Researcher: An exposed phenylalanine, flanked by valines and acidic residues, marks this site on glycine cleavage system H protein. The binder is a small helical protein.

Target sequence: MTRYYTEDHEWIDVDGDSATVGITDYAQSQLGDIVFAEVPAPDTVLKKGGDAAVVESVKAASDVYAPVSGTVTEGNDALEGDPSLVNSDPEGDGWFFKLTLSDTGELDSLMDADAYKAFVEAL

Starting binder: HVVYPKDPKARIRKMLAIAKQFLEEGDLKMHFEALDETEDYVRELIKNAKDKKDKRYFERMLKAIKVLKQLVKKENQ

Backbone model:
């Protein structure tokens, strides 16, 4: 399993052709208390950089973008009942959706953990 | 003059963005008035919802708006 990051503060854990997507601890800290989350339905086709999910917080509404293209296999239903899970465990149980990758070459443009750490520190 | 999207979900997001703008400007009165207007609109969507999935979505949004109001009141007392 390998984790990649986007400039929009999404993380993606890749395991073969399958992946899990969420937002980083940095992202949730910038949004503040999350009061609403919408996750994509199974079988939704996503394009890299396209809208995949929505969060609302005290400070902002934000789109969660697809880090790579693929087809959604599962949305995290726990977020509908308890959006605060994104604040308490953003990089674990607060995941947003899972997908089957359609183009694994798209991972080449994403950041690894060291690159993302440096990116955040430069902000 | 505010132009609202026709799509109800997009309109809610725009109404919330306007409320947040008032909060950023320090105008708490207009902030809460904008949230109250958003709440009223969402209550109408719940009342008029034609399918169960949409009704559930708007009910979750109504809960979120109420929580938002409480969080802002607590932070600005």
């Amino acid at each position: 399993m390998t984790r990649y990051y986007t400039e929009d503060h999404e993380w993606i854990d890749v395991d073969g052709d399958s992946a899990t997507v969420g937002i980083t601890d940095y992202a949730q800290s910038q949004l503040g208390d999350i009061v609403f989350a919408e996750v994509p339905a199974p079988d939704t086709v996503l394009k890299k950089g396209g809208d995949a999910a929505v969060v609302e917080s005290v400070k902002a509404a934000s789109d969660v973008y697809a880090p790579v293209s693929g087809t959604v296999t599962e949305g995290n239903d726990a977020l509908e009942g308890d959006p605060s899970l994104v604040n308490s465990d953003p990089e674990g149980d607060g995941w947003f959706f899972k997908l089957t990758l359609s183009d694994t070459g798209e991972l080449d443009s994403l950041m690894d953990a060291d690159a993302y750490k440096a990116f955040v520190e430069a902000l | 003059h505010v132009v609202y999207p026709k799509d109800p979900k997009a309109r809610i997001r725009k109404m919330l963005a306007i409320a947040k703008q008032f909060l950023e400007e320090g105008d708490l009165k207009m902030h809460f008035e904008a949230l109250d207007e958003t709440e009223d609109y969402v209550r109408e969507l719940i009342k008029n919802a034609k399918d169960k999935k949409d009704k559930r979505y708007f009910e979750r949004m109504l809960k979120a708006i109420k929580v938002l109001k409480q969080l802002v009141k607590k932070e600005n007392q």

How do the two meet?

Modeller: All structures and outcomes here are computed, not measured. The binder's third helix lies across the target's V35, F36 and V58, while its first helix offers K9, R13 and K20 to the target's acidic E38, E56 and D63. Each step edits the best design so far, the parent sequence.

Researcher: Take H31->F in helix 2, where the histidine has no lasting contact with the target. Does the variant hold on as well as before?

Modeller: Yes, and it is predicted to hold far better, so F31 is kept. The phenylalanine makes no lasting contact either. Elsewhere, binder L16 settles against target E56, and binder L68 leaves target V35. The benefit may be indirect, perhaps through better packing among the binder's helices.

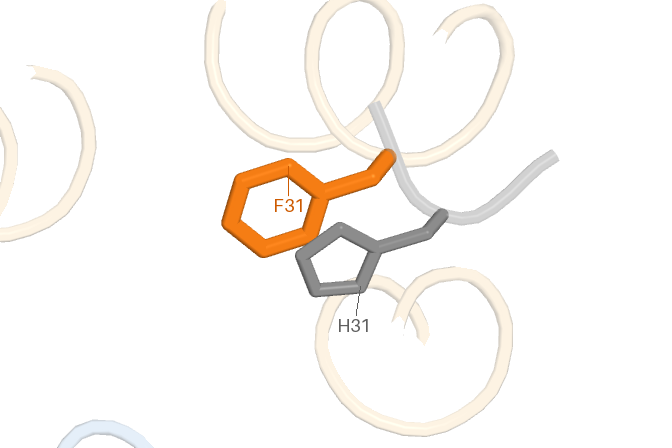
H31->F, with the old side chain gray and the new one orange; target residues, blue in close-ups, are too distant to appear. Throughout, dashed lines are the polar contacts of just the one model drawn; some don't hold up in repeat predictions, and the text doesn't count them.

Researcher: L71 in helix 3 rests against target D33 and V58. Is L71->I neutral for binding?

Modeller: No, it is predicted to be beneficial, and I71 joins the parent sequence. Isoleucine touches the same residues, and binder E75 sits near the like-charged target D33, as it does in the starting design. Branching nearer the backbone may give a snugger fit.

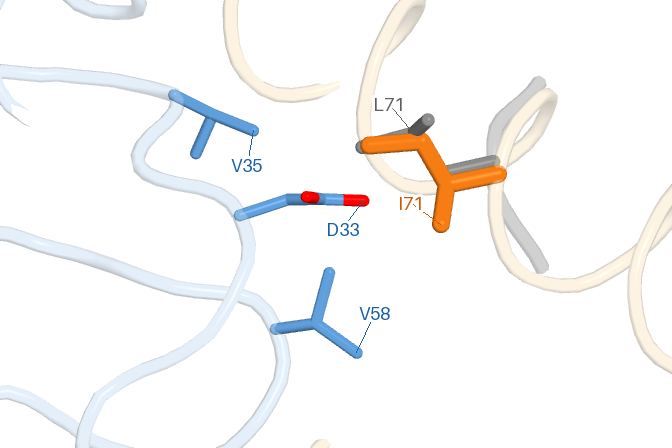
L71->I with target D33, V35 and V58.

Researcher: With I71 now against target D33 and V58, where does I71->P land relative to the parent sequence?

Modeller: Far below it in the predictions, with no reliable placement on the target. Proline lacks the backbone hydrogen that a helix needs for hydrogen bonding, so it probably distorts helix 3.

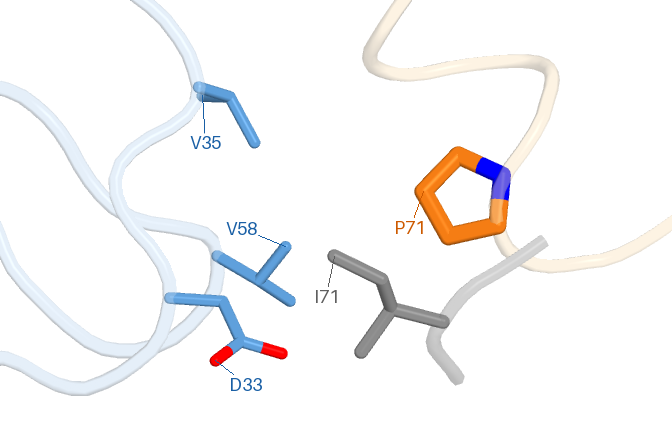
I71->P with target D33, V35 and V58.

Researcher: Rate I71->K, at the same contact with target D33 and V58: helps, hurts or neutral?

Modeller: It hurts predicted binding badly. Lysine forms a salt bridge with D33 but loses V58. An exposed charge pair seems a poor trade for nonpolar contact with the valine.

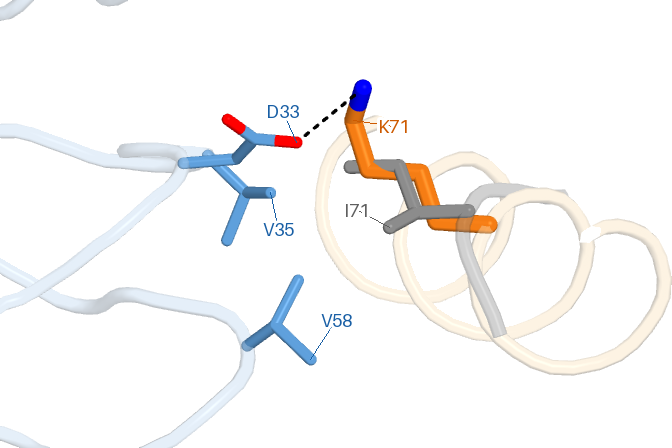
I71->K beside target D33, V35 and V58.

Researcher: In the parent sequence, R13 in helix 1 only grazes target V54, E56 and D63. Would R13->K make the complex more or less stable?

Modeller: Much less stable, as modelled. Lysine brushes V54 and E56 but no longer reaches D63. The charge is unchanged, so arginine's length and broad tip may matter, although such light contacts hardly explain so large a drop.

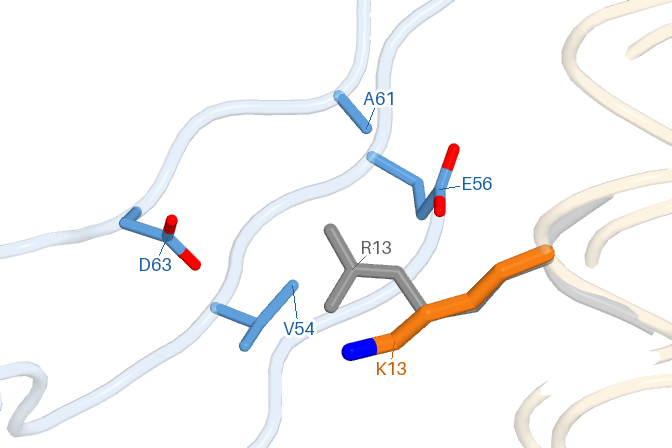
R13->K with target V54, E56, A61 and D63.

Researcher: Back at binder I71, which meets target D33 and V58, does the I71->M variant hold on as well?

Modeller: No, it is expected to hold far less well. Methionine touches both residues too, so the contacts alone give no explanation. Its flexible chain may be costlier to fix in place than isoleucine's.

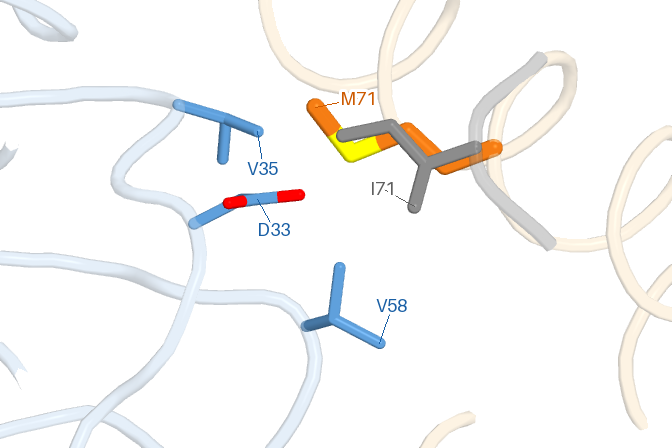
I71->M with target D33, V35 and V58.

Researcher: Is I71->V, which shortens that side chain against target D33 and V58, a neutral edit?

Modeller: No, it is computed to be highly detrimental. Valine keeps V58 but loses D33. It branches just as isoleucine does, which suggests that this position needs reach as well as shape.

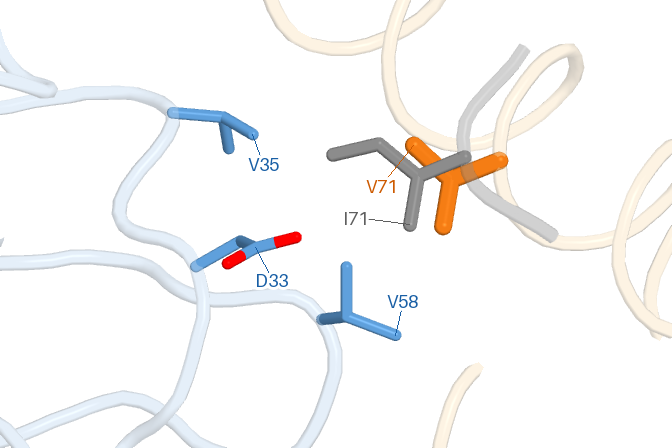
I71->V beside target D33, V35 and V58.

Researcher: E59 in helix 3 has no regular partner on the target. Where does E59->K land?

Modeller: Far below the parent sequence in predicted binding. Lysine finds no partner either, so the interface doesn't account for it. Reversing the charge might upset interactions within the binder, whose third helix is already rich in lysine and arginine.

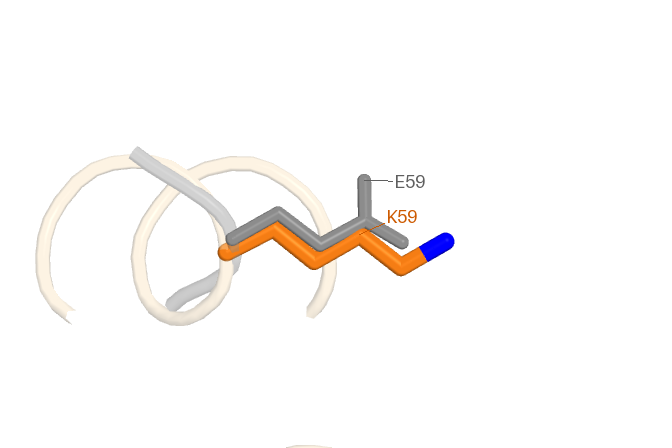
E59->K, with no target residue near enough to draw.

Researcher: Y57 in helix 3 lies against target F36 and E38. Does Y57->I help, hurt or make no difference?

Modeller: It hurts greatly in the prediction. Isoleucine only skims those residues, and probably cannot replace the reach and flat surface of an aromatic ring.

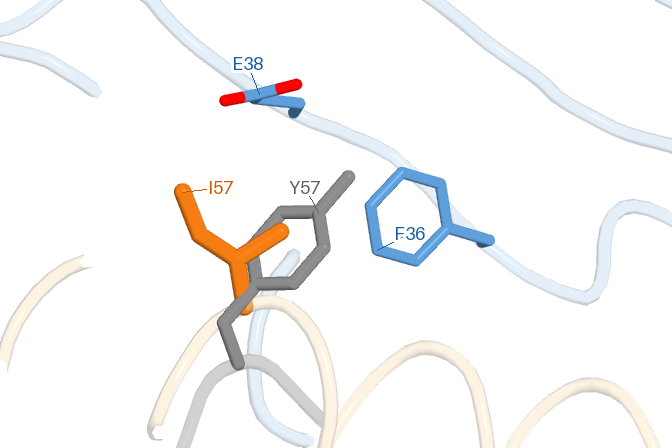
Y57->I with target F36 and E38.

Researcher: E75, near the end of helix 3, puts a negative charge close to target D33. With E75->K, is the complex more or less stable?

Modeller: It is predicted to be much less stable, even though lysine makes a salt bridge with D33. Farther along the interface, binder R60 loses its hydrogen bond to the backbone of target E80. The new pairing may shift the helix, but that is uncertain.

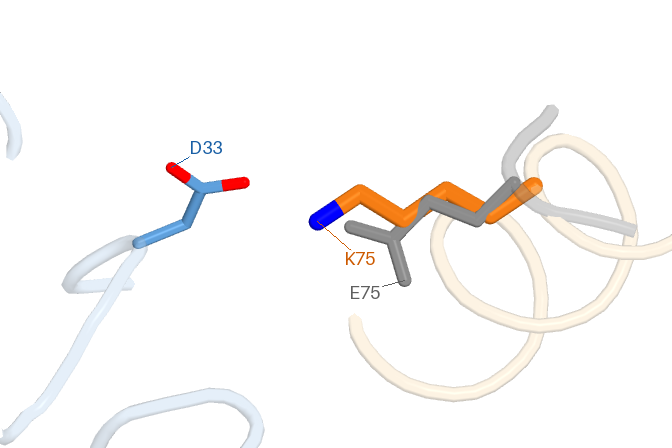
E75->K with target D33.

Researcher: M61 in helix 3 presses on target F36. Does the M61->I variant keep its grip?

Modeller: No, its modelled grip is far weaker, and no trustworthy bound arrangement emerges. A rigid, branched side chain may fit poorly where methionine can bend around the ring.

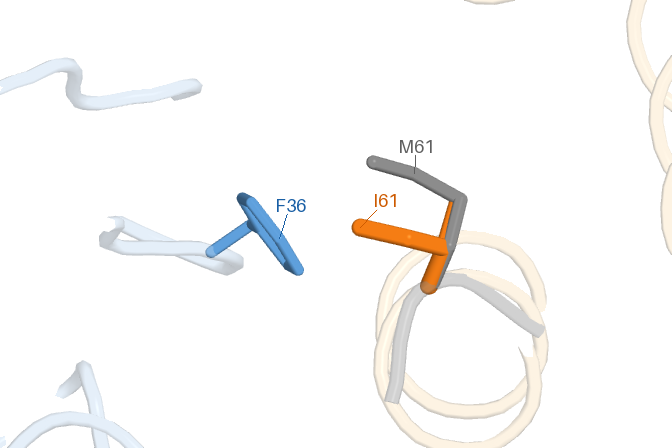
M61->I, laid onto the parent sequence's pose, with target F36.

Researcher: L16 in helix 1 leans on target E56. Is L16->H neutral?

Modeller: No, it is detrimental to predicted binding. Histidine keeps the contact and adds a hydrogen bond to E56. That bond may not repay the cost of taking a polar group out of water.

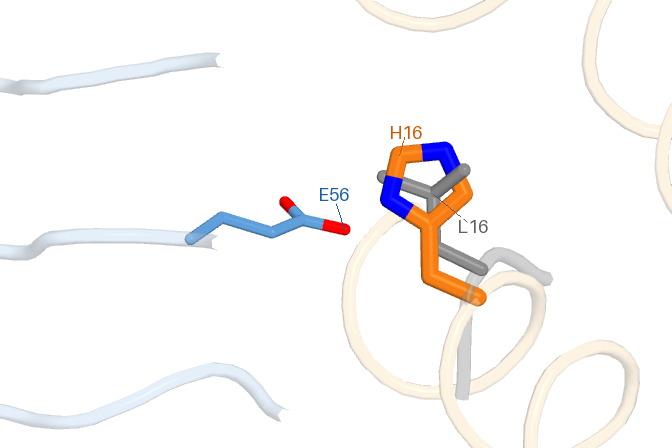
L16->H with target E56.

Researcher: And where does L16->R land, replacing the same leucine beside target E56?

Modeller: Far below the parent sequence, by prediction. Arginine lies against E56 and forms a salt bridge with it, while binder I71 loses touch with target D33. Both polar replacements suggest that leucine's nonpolar bulk suits this spot, perhaps because binder K20 already pairs with E56.

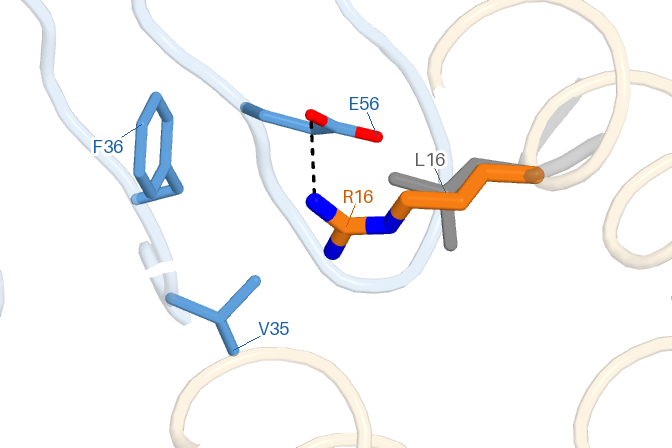
L16->R with target V35, F36 and E56.

Researcher: R60 in helix 3 contacts target F36 and E80 and hydrogen bonds to the backbone of A37 and E80. How do you rate R60->M?

Modeller: It hurts computed binding severely. Methionine still meets F36 and E80, but its side chain cannot donate hydrogen bonds. Losing those backbone anchors is the likely cause.

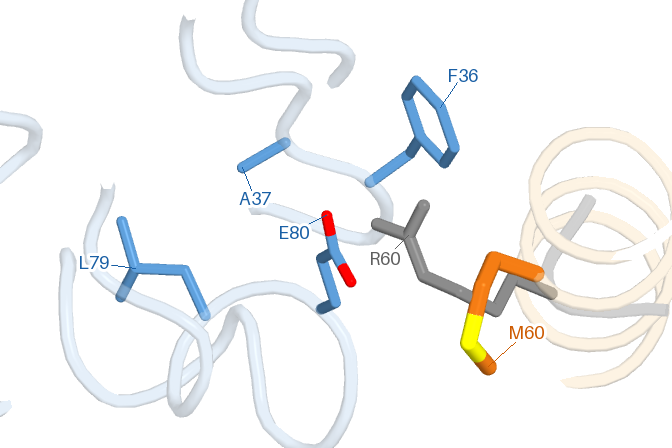
R60->M with target F36, A37, L79 and E80.

Researcher: Would R13->Y, at the binder's light contact with target V54, E56 and D63, leave the complex more or less stable?

Modeller: Far less stable in the prediction, with no dependable docking position. Tyrosine removes a positive charge facing two acids and adds a stiff ring. Taken with the lysine variant, this suggests that both charge and shape count.

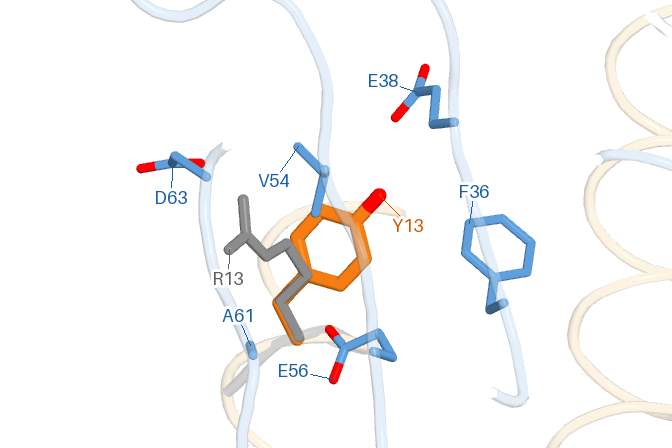
R13->Y, laid onto the parent sequence's pose, with target F36, E38, V54, E56, A61 and D63.

Researcher: K20 in helix 1 has a salt bridge with target E56 and hydrogen bonds to the backbone of S57 and A60. Does the K20->L variant hold on as well?

Modeller: No, it is predicted to hold much less well. Leucine merely rests against A60. The acid and the backbone oxygens apparently need lysine's charged tip.

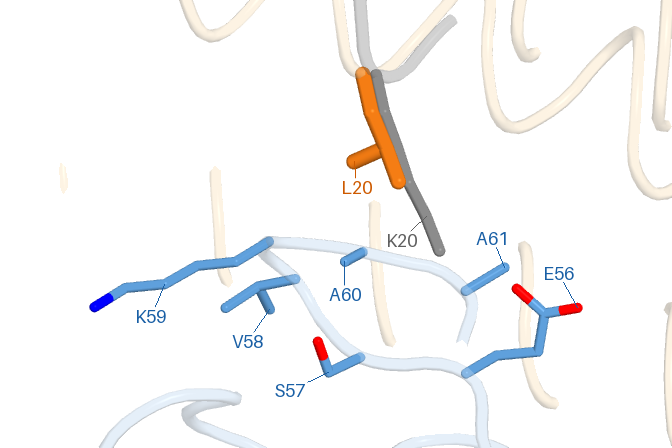
K20->L with target E56, S57, V58, K59, A60 and A61.

Researcher: V3, in the binder's opening loop, has no persistent target contact. Is V3->I neutral?

Modeller: Yes, predicted binding is about the same, and the parent sequence keeps V3. Isoleucine doesn't engage the target either, so its extra carbon probably has little to affect.

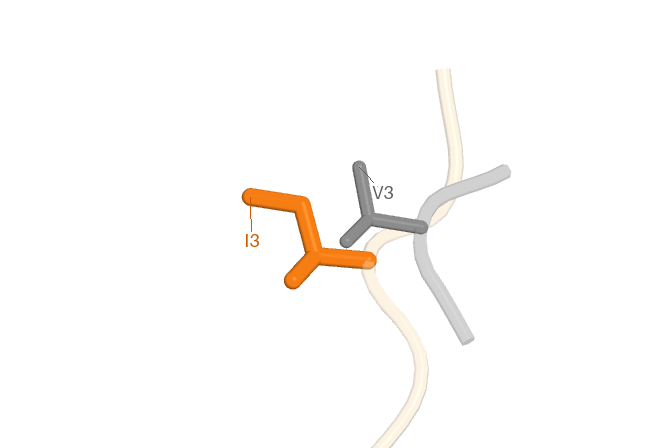
V3->I, with no target residue close enough to show.

Researcher: L68 in helix 3 sits against target V58. Where does L68->M land relative to the parent sequence?

Modeller: Far above it in the predictions, so M68 is kept. Methionine also meets V58, while binder K20 gains contact with target K59 and binder R60 loses its bond to the backbone of target E80. The longer, unbranched chain may let the binder settle better against the V58 loop.

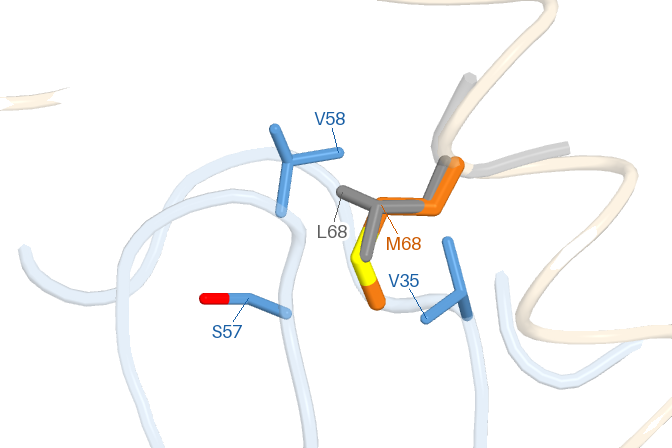
L68->M with target V35, S57 and V58.

Researcher: Which design is best overall?

Modeller: The one carrying H31->F + L71->I + L68->M. It has a confidently modelled interface and is predicted to bind far better than the start.

Its sequence: HVVYPKDPKARIRKMLAIAKQFLEEGDLKMFFEALDETEDYVRELIKNAKDKKDKRYFERMLKAIKVMKQIVKKENQ

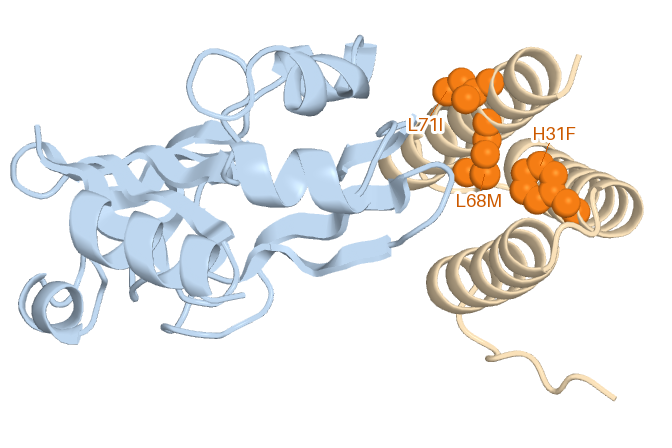
The whole final complex, with the target pale blue, the binder pale orange and the side chains that differ from the start as orange spheres.

Researcher: So what does this target want from a binder?

Modeller: The predictions favor a closely fitted nonpolar face on helix 3. Binder Y57, R60, M61 and A64 surround target F36, with an aromatic ring preferred at 57 and a flexible chain at 61. Binder A64 and V67 cover target V35. Against target V58, the preference is for methionine at 68 and isoleucine at 71.

Around that face, they favor positive side chains that can also donate hydrogen bonds. In the final design, binder R13 pairs with target E56 and D63, K20 reaches target E56 and the backbone of S57 and A60, and R60 bonds to the backbone of target A37. Binder K9 and R56 pair with target E38 and E80 respectively, though no step tests them. The predictions also prefer leucine at binder position 16 and, away from the target, phenylalanine at 31 and glutamate at 59.

They disfavor proline in the contact helix, removing the charged tips at 13, 20 or 60, and adding positive charge simply because the target is acidic. New salt bridges from binder positions 16, 71 and 75 all come with much weaker predicted binding.